The binder covered a mostly helical surface of a globin-sensor domain-containing protein from Maricaulis. Aromatic and aliphatic side chains made up much of this surface, with acidic and basic residues alongside them.

Target sequence: MNDEARSLQREFFRIDEDVIDRVQHLKSRLMKYAETALETVFDHLIGNPDVAHYFEITDNITYLRAGMLAHCDELFSARFDEHYYEATEGMGERHAKLEFPAHVYTAAYSNMFARIVELAMADRRSFKTDDITALSRITHYDIELSMGAFYRHIMDKRAALSSDAQKIRHLVD

Starting binder sequence: MNIEELTDEELDKLIIEVFFYLNFHSMVIFKSADKSNYKYYKKLDKALDKLLDALLEEEKKRKEKK

Structure prediction before any mutation:
Amino acid sequence: MNDEARSLQREFFRIDEDVIDRVQHLKSRLMKYAETALETVFDHLIGNPDVAHYFEITDNITYLRAGMLAHCDELFSARFDEHYYEATEGMGERHAKLEFPAHVYTAAYSNMFARIVELAMADRRSFKTDDITALSRITHYDIELSMGAFYRHIMDKRAALSSDAQKIRHLVD
Amino acid sequence: MNIEELTDEELDKLIIEVFFYLNFHSMVIFKSADKSNYKYYKKLDKALDKLLDALLEEEKKRKEKK
């Protein structure tokens, strides 16, 4: 996706300069909430029998924790630069390659966001409506990017298989 | 070294480890690289993607033979 298409998509998500400035102002607080929220995400993932095997062999939790925090750092920087897009879309594509359950991916993301909101609202300097809506806009854009790459990989694989089936059928006929 | 020499168990474990390390590399190591190392780490990131693809292709081949 080129820079113009990315800019149009951000506009459709209503991510303007006010949203960007607001998230950047809140970044240090958002990162602290994210660190705490990861505990809930890890408990959910480790306890899910559909994905528990990903955590058998190594301290993959250490890599996952560092990666998720770095992803949050990129997102809450609100730079939306080429590294952000490549890393975020690459993550989605790799999950599709492994046939990772899409519903577990989205549920973990949703649980993390919900926990961040709970912490932000419980703080003595609680978030206001515009803070929550800004966070909502960027997090939904973020999950759309990774799941968009996930879905594109699945659709490309199906198209390649359909093309191969047609070639084989043509040779038999 | 040939991927084909791995046992089924070794192959499955390596796929998962490369997957986690690649995500970690993309988000953490590549991001933290200074400008002089950026091009190198971008190439390494792509090389790790190719490794994951090769491991997954070998897994697919083994499933098709069974």
């Amino acid at each position: 996706m080129n820079d113009e298409a990315r800019s149009l998509q951000r506009e459709f998500f209503r991510i303007d300069e006010d949203v960007i400035d607001r998230v950047q102002h809140l970044k240090s607080r958002l990162m602290k909430y994210a660190e705490t929220a990861l505990e809930t995400v890890f408990d959910h993932l480790i306890g899910n029998p559909d994905v528990a095997h990903y955590f058998e062999i190594t301290d993959n939790i250490t890599y996952l924790r560092a990666g998720m925090l770095a992803h949050c750092d990129e997102l809450f920087s609100a730079r939306f630069d080429e590294h952000y897009y490549e890393a975020t879309e690459g993550m989605g594509e790799r999950h599709a390659k492994l046939e990772f359950p899409a519903h577990v991916y989205t549920a973990a993301y949703s649980n993390m966001f919900a926990r961040i909101v709970e912490l932000a609202m419980a703080d003595r300097r609680s978030f206001k409506t515009d803070d929550i809506t800004a966070l909502s806009r960027i997090t939904h854009y973020d999950i759309e990017l990774s799941m968009g790459a996930f879905y594109r990989h699945i659709m490309d694989k199906r198209a390649a298989l359909s093309s191969d089936a047609q070639k084989i059928r043509h040779l038999v006929d | 070294m040939n991927i084909e020499e791995l046992t089924d168990e070794e192959l499955d474990k390596l796929i998962i480890e490369v997957f986690f390390y690649l995500n970690f590399h993309s988000m953490v190591i590549f991001k933290s690289a200074d400008k002089s190392n950026y091009k190198y780490y971008k190439k390494l990131d792509k090389a790790l993607d190719k490794l994951l693809d090769a491991l997954l292709e070998e897994e697919k081949k083994r499933k098709e033979k069974k």

All structures and binding effects described here were computed, and none was measured. The binder's first helix supplied most of the contacts, while its second added salt bridges and some packing. The starting sequence served as the working design, and each variant was made from, and compared with, the working design of the moment.

The first variant combined Y21I and V28L. The binder's Tyr21 had rested on the target's Tyr63, and Val28 on its Ala66. Predicted binding was essentially unchanged, and the mutations were dropped. Ile21 still reached Tyr63, suggesting that this contact did not require a ring, while Leu28 found no steady partner.

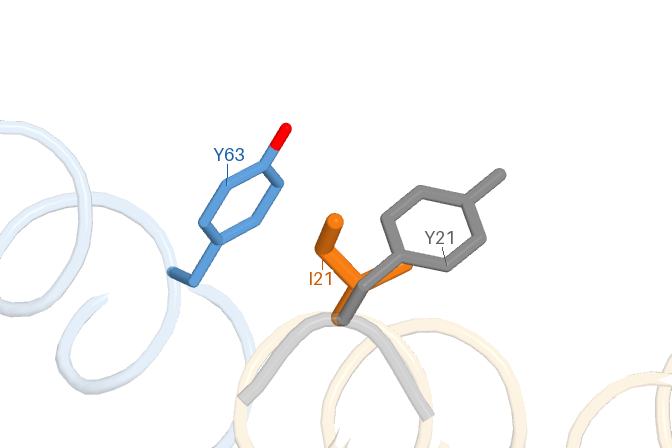
Y21I beside the target's Tyr63, with the old side chain in gray, the new one in orange and target residues in blue. Dashes in these pictures mark polar contacts in a single prediction; some don't hold up in repeat predictions, and the text doesn't count them.

L22A shortened a leucine that lay against the target's Arg94. Predicted affinity was higher, and the variant became the working design. Ala22 still touched Arg94, which gained a salt bridge to the binder's Asp45 while losing a hydrogen bond to its Ser26. The smaller side chain may have let the arginine settle among the binder's acids.

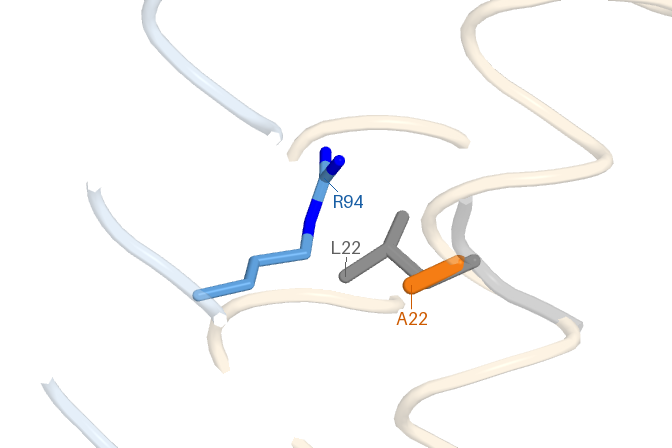
L22A beside the target's Arg94.

N23D and M27S came next. Asn23 had hydrogen-bonded to the target's Arg94, and Met27 had packed against its Gly67 and Met91. The variant had weaker predicted binding. Asp23 formed a salt bridge with Arg94, but Ser27 touched only Gly67. Lost hydrophobic packing may have outweighed the new charge pair, although neither mutation was tried alone.

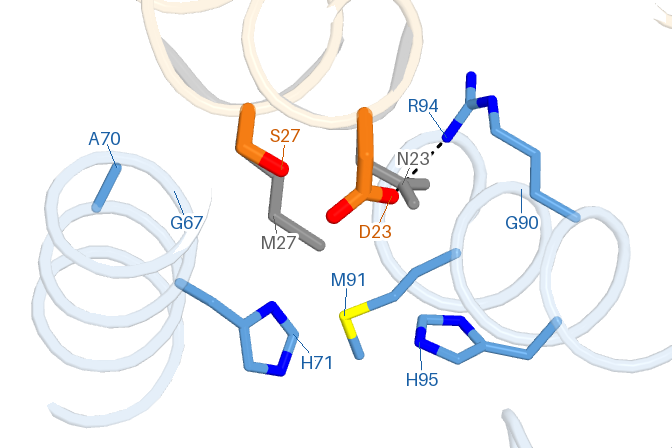
M27S and N23D among target residues including Gly67, Met91 and Arg94.

Another variant carried E17Q, F19L and F24L. On the target, Glu17 had contacted Ile57, Phe19 had met Arg94, His95 and Leu98, and Phe24 had covered Tyr63 and Ala66. Predicted affinity was much lower. Gln17 only grazed the surface, yet both leucines kept the old partners. They may have filled the space less well than the rings, but the contacts did not single out a cause.

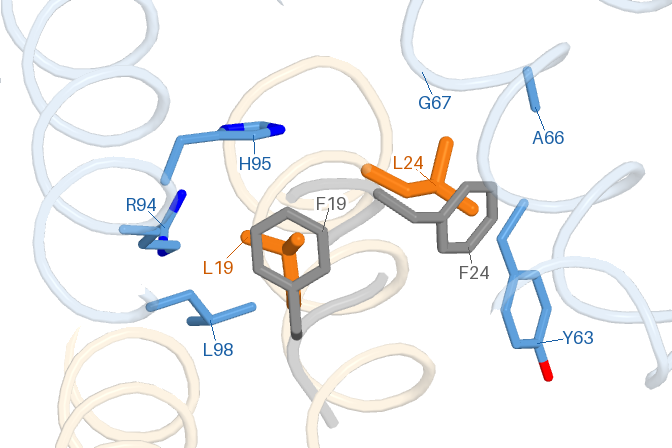
F19L and F24L with the target's Tyr63, Ala66, Gly67, Arg94, His95 and Leu98.

M27L was paired with S32N. Met27 lay against the target's Gly67 and Met91, whereas Ser32 had no lasting contact. Predicted binding was stronger, and both mutations entered the working design. Leu27 packed against the target's Gly67, His71 and Ala87, and Asn32 stayed clear of the interface. A better fit of the branched leucine was the likelier explanation, though its effect was not isolated.

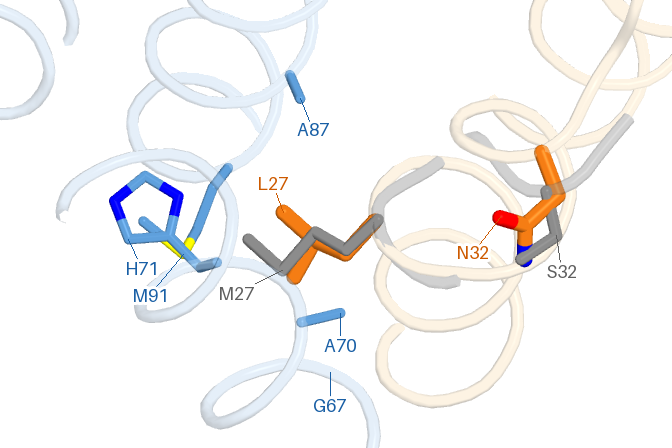
M27L and S32N, shown with target residues including Gly67, His71 and Ala87.

F20I, F24Y and F30G replaced three phenylalanines. Phe20 had nestled among the target's Tyr54, Phe55, Asn60, Tyr63 and Leu64, Phe24 lay on its Tyr63 and Ala66, and Phe30 on its His83. Predicted affinity stayed about level, so the working design stood. Ile20 lost Tyr54 and Phe55, Tyr24 kept both partners, and Gly30 scarcely reached His83. New packing by the binder's Ile16 and Phe19 may have compensated.

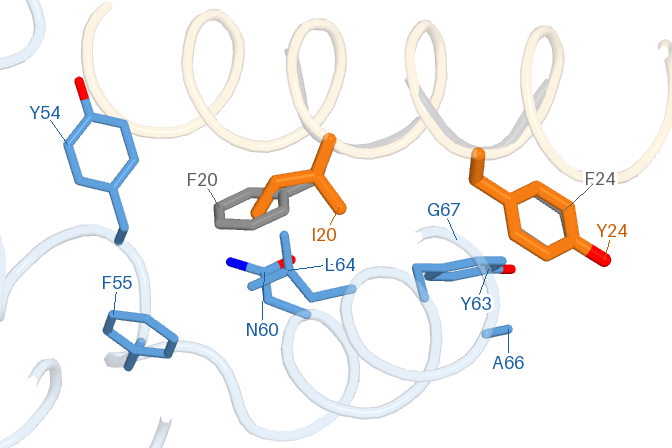
F20I and F24Y near target residues including Tyr54, Phe55, Tyr63 and Ala66.

F20W and L56F enlarged both Phe20, in that same cluster, and Leu56, which touched the target's Lys97 and Leu98. The result was far weaker predicted binding. Trp20 hydrogen-bonded to the backbone of the target's Tyr54 but packed only against Phe55 and Leu64, while Phe56 kept the leucine's partners. The indole may have been too bulky, although L56F could have shared the blame.

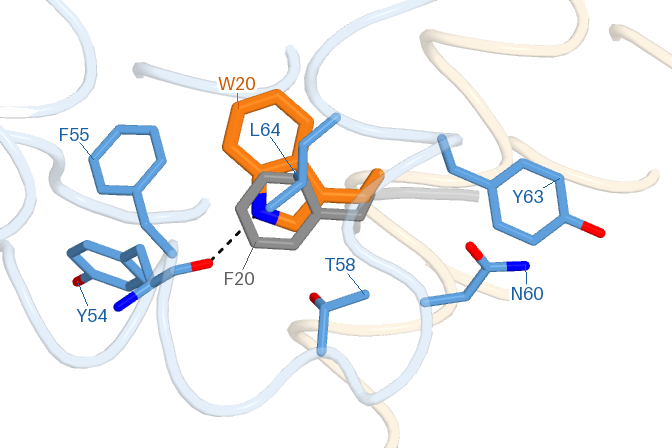
F20W among target residues including Tyr54, Phe55 and Leu64.

D53Y replaced an aspartate that formed a salt bridge with the target's Lys97. Predicted affinity hardly moved, and the mutation was not kept. Tyr53 lay against the lysine instead, so packing apparently could stand in for the charge pair.

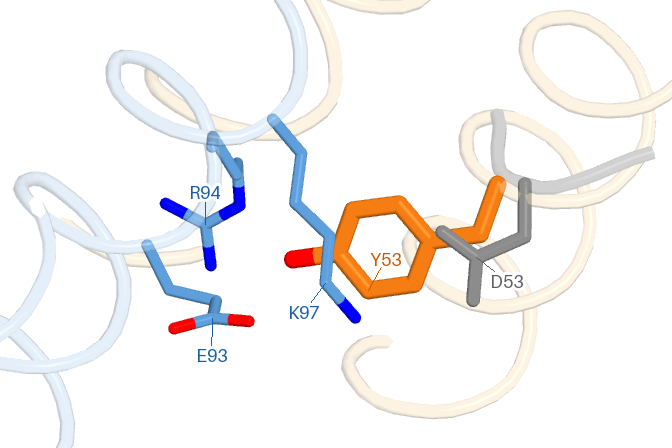
D53Y with the target's Glu93, Arg94 and Lys97.

S26H altered a serine that shared a backbone hydrogen bond with the target's His83. Predicted binding was much weaker. His26 packed against the target's Ala87 without that bond, and the binder's Ala22 and Leu27 each lost a contact. The ring probably crowded a closely fitting part of the interface.

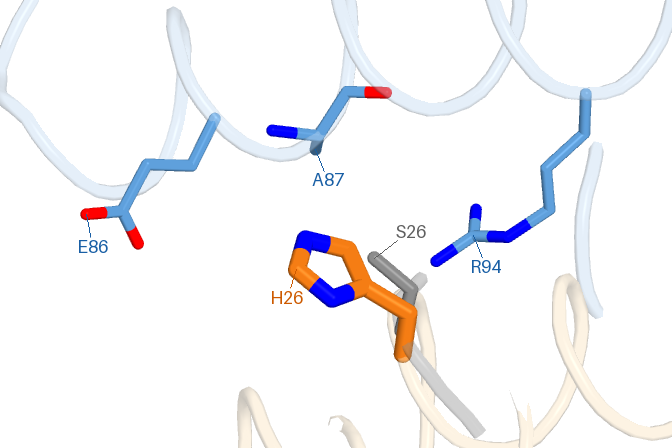
S26H with the target's Glu86, Ala87 and Arg94.

L52F put a ring in place of a leucine that touched the target's Arg94 and Leu98. It made no clear difference to predicted affinity and was set aside. Phe52 also reached the target's Lys97, but the binder's Leu56 lost Leu98 and its Asp45 lost Arg94, so gains and losses may have cancelled.

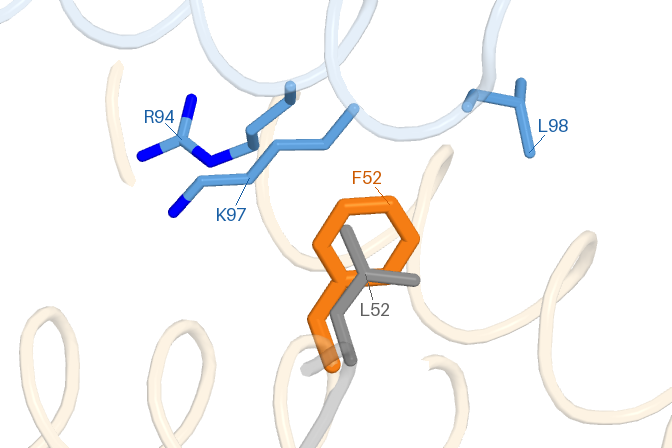
L52F against the target's Arg94, Lys97 and Leu98.

F20S removed the ring from the cluster around the target's Tyr54, Phe55 and Leu64. Predicted affinity was lower. Ser20 hydrogen-bonded to the target's Asn60 and still touched Tyr63 and Leu64, but not Tyr54 or Phe55. Isoleucine had lost the same two partners without an overall penalty, so the likely problem was serine's small size and polarity in a largely hydrophobic site.

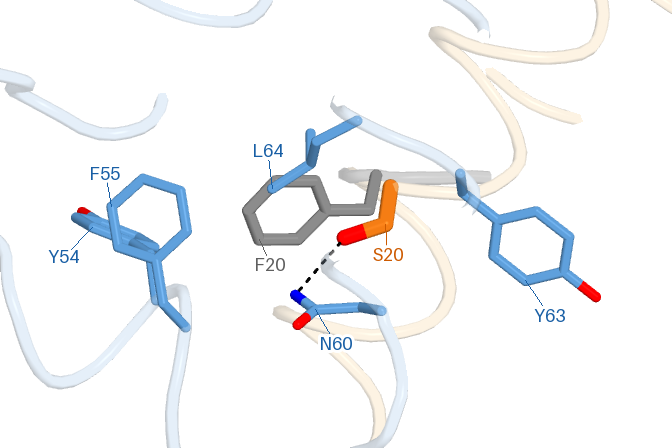
F20S with the target's Tyr54, Phe55, Asn60, Tyr63 and Leu64.

F20I and F24Y were then tried as a pair, again changing the ring in that cluster and the one over the target's Tyr63 and Ala66. Predicted binding was about as strong as before, and neither was adopted. Ile20 retained the target's Asn60, Tyr63 and Leu64, and Tyr24 matched the old contacts. The binder's Phe19 again picked up Tyr54, perhaps covering for the missing ring.

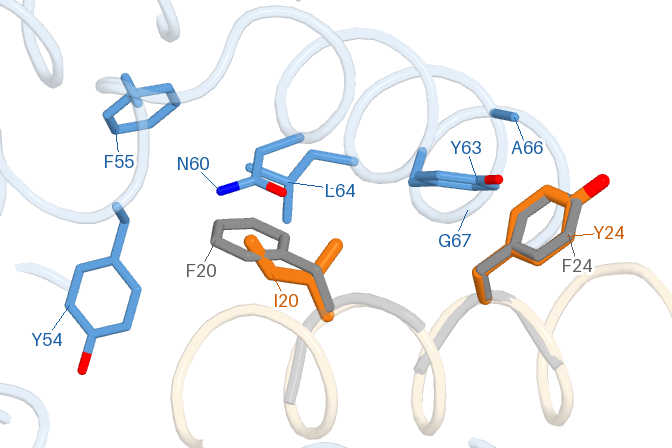
F20I and F24Y beside target residues including Asn60, Tyr63, Leu64 and Ala66.

D49P changed an aspartate in the second helix that was salt-bridged to the target's Arg94. The variant's predicted affinity was far lower. Pro49 made no steady contact, and the binder's Ala22 also lost Arg94. Besides removing a charge, proline lacks the amide hydrogen needed within a helix and probably distorted it.

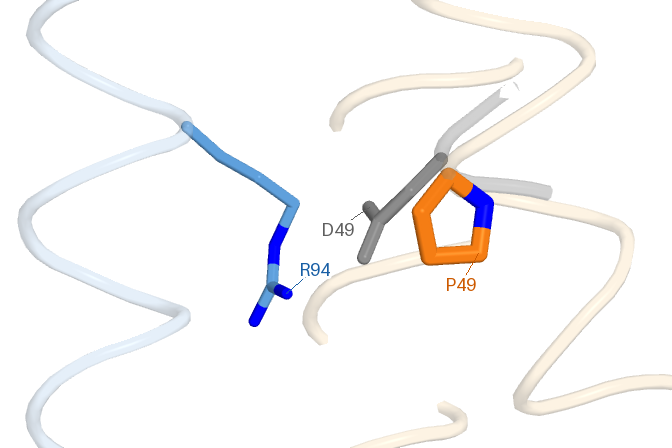
D49P near the target's Arg94.

F24Y, F30G and L52F were brought together. On the target, Phe24 had touched Tyr63 and Ala66, Phe30 had touched His83, and Leu52 had met Arg94 and Leu98. This time predicted binding was stronger, and all three joined the working design. Tyr24 kept its partners, Gly30 only brushed His83, Phe52 added Lys97, and the binder's Val28 gained the target's Ala70. Each mutation had appeared earlier in a neutral variant, so the benefit may have depended on the combination, and the contacts did not clearly explain it.

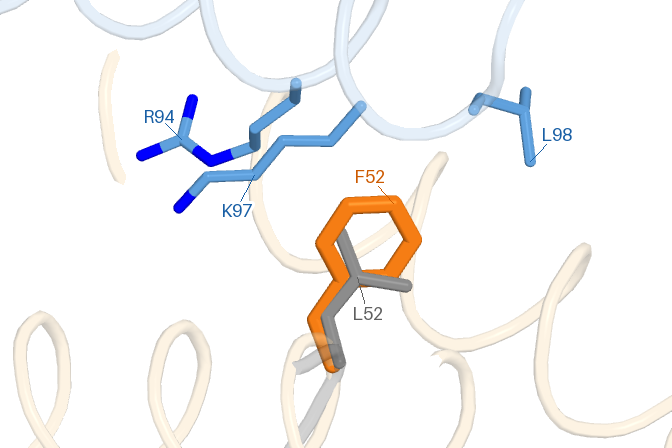
L52F with the target's Arg94, Lys97 and Leu98.

S26P returned to the serine with the backbone hydrogen bond to the target's His83. Much weaker binding was predicted. Pro26 preserved that bond, but the binder's Phe20 lost the target's Tyr63, and its Val28 and Lys31 lost Ala70. Proline probably bent the first helix and displaced contacts on either side.

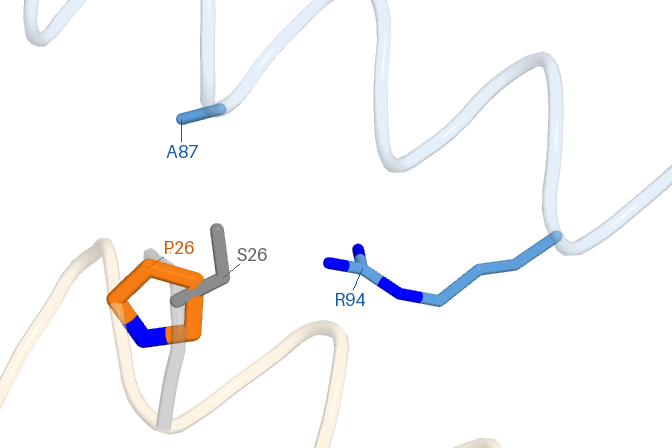
S26P near the target's Ala87 and Arg94.

S26Q was combined with Y38K and D49E. Ser26 held its bond to the target's His83, Tyr38 grazed its Glu86, and Asp49 paired with its Arg94. Predicted affinity was lower. Gln26 kept the bond and also reached Ala87 and Arg94, while Lys38 had no steady partner. Glu49 bridged to the target's Arg94 and Lys97 but approached its like-charged Glu93. Repulsion there, or crowding at position 26, could have accounted for the loss.

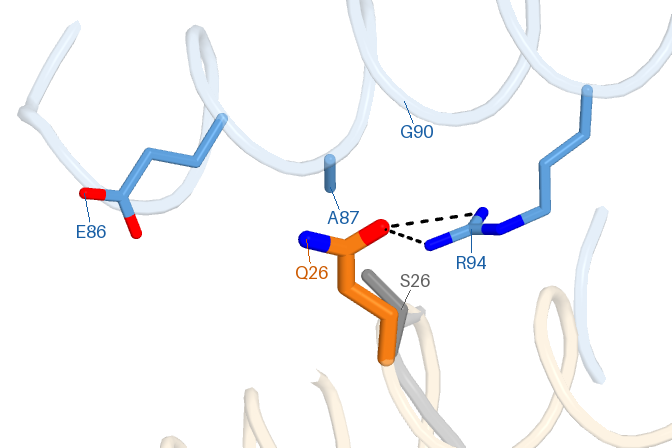
S26Q with the target's Glu86, Ala87, Gly90 and Arg94.

The best design overall therefore carried L22A, F24Y, M27L, F30G, S32N and L52F. Its interface was modelled with confidence, and its predicted binding was far stronger than that of the starting sequence.

Final binder sequence: MNIEELTDEELDKLIIEVFFYANYHSLVIGKNADKSNYKYYKKLDKALDKLFDALLEEEKKRKEKK

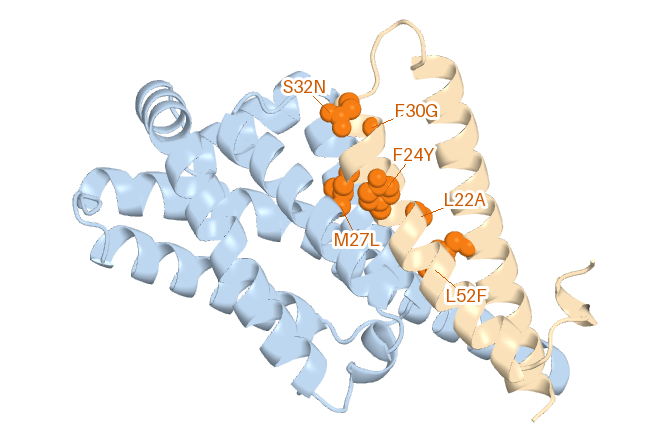
The final complex, with the target in pale blue, the binder in pale orange and side chains that differ from the start as orange spheres.

For this target, the predictions favored a hydrophobic face on the binder's first helix. It placed phenylalanine, or possibly isoleucine, at position 20 in the target's cluster around Leu64, aromatic rings at 19 and 24 against Leu98 and Tyr63, and leucine at 27 against Gly67, His71 and Ala87. Small residues were preferred nearby, with alanine at 22 and serine at 26. The target's Arg94 was well served by the binder's Asn23, Asp45 and Asp49, with Phe52 alongside, while the binder's Lys31 and Lys42 paired with the target's Asp73 and Glu86. Positions 21, 30 and 53 appeared more forgiving. The predictions argued against proline at 26 or 49, bulk at 26 and serine at 20, and, less directly, against tryptophan at 20 and serine at 27.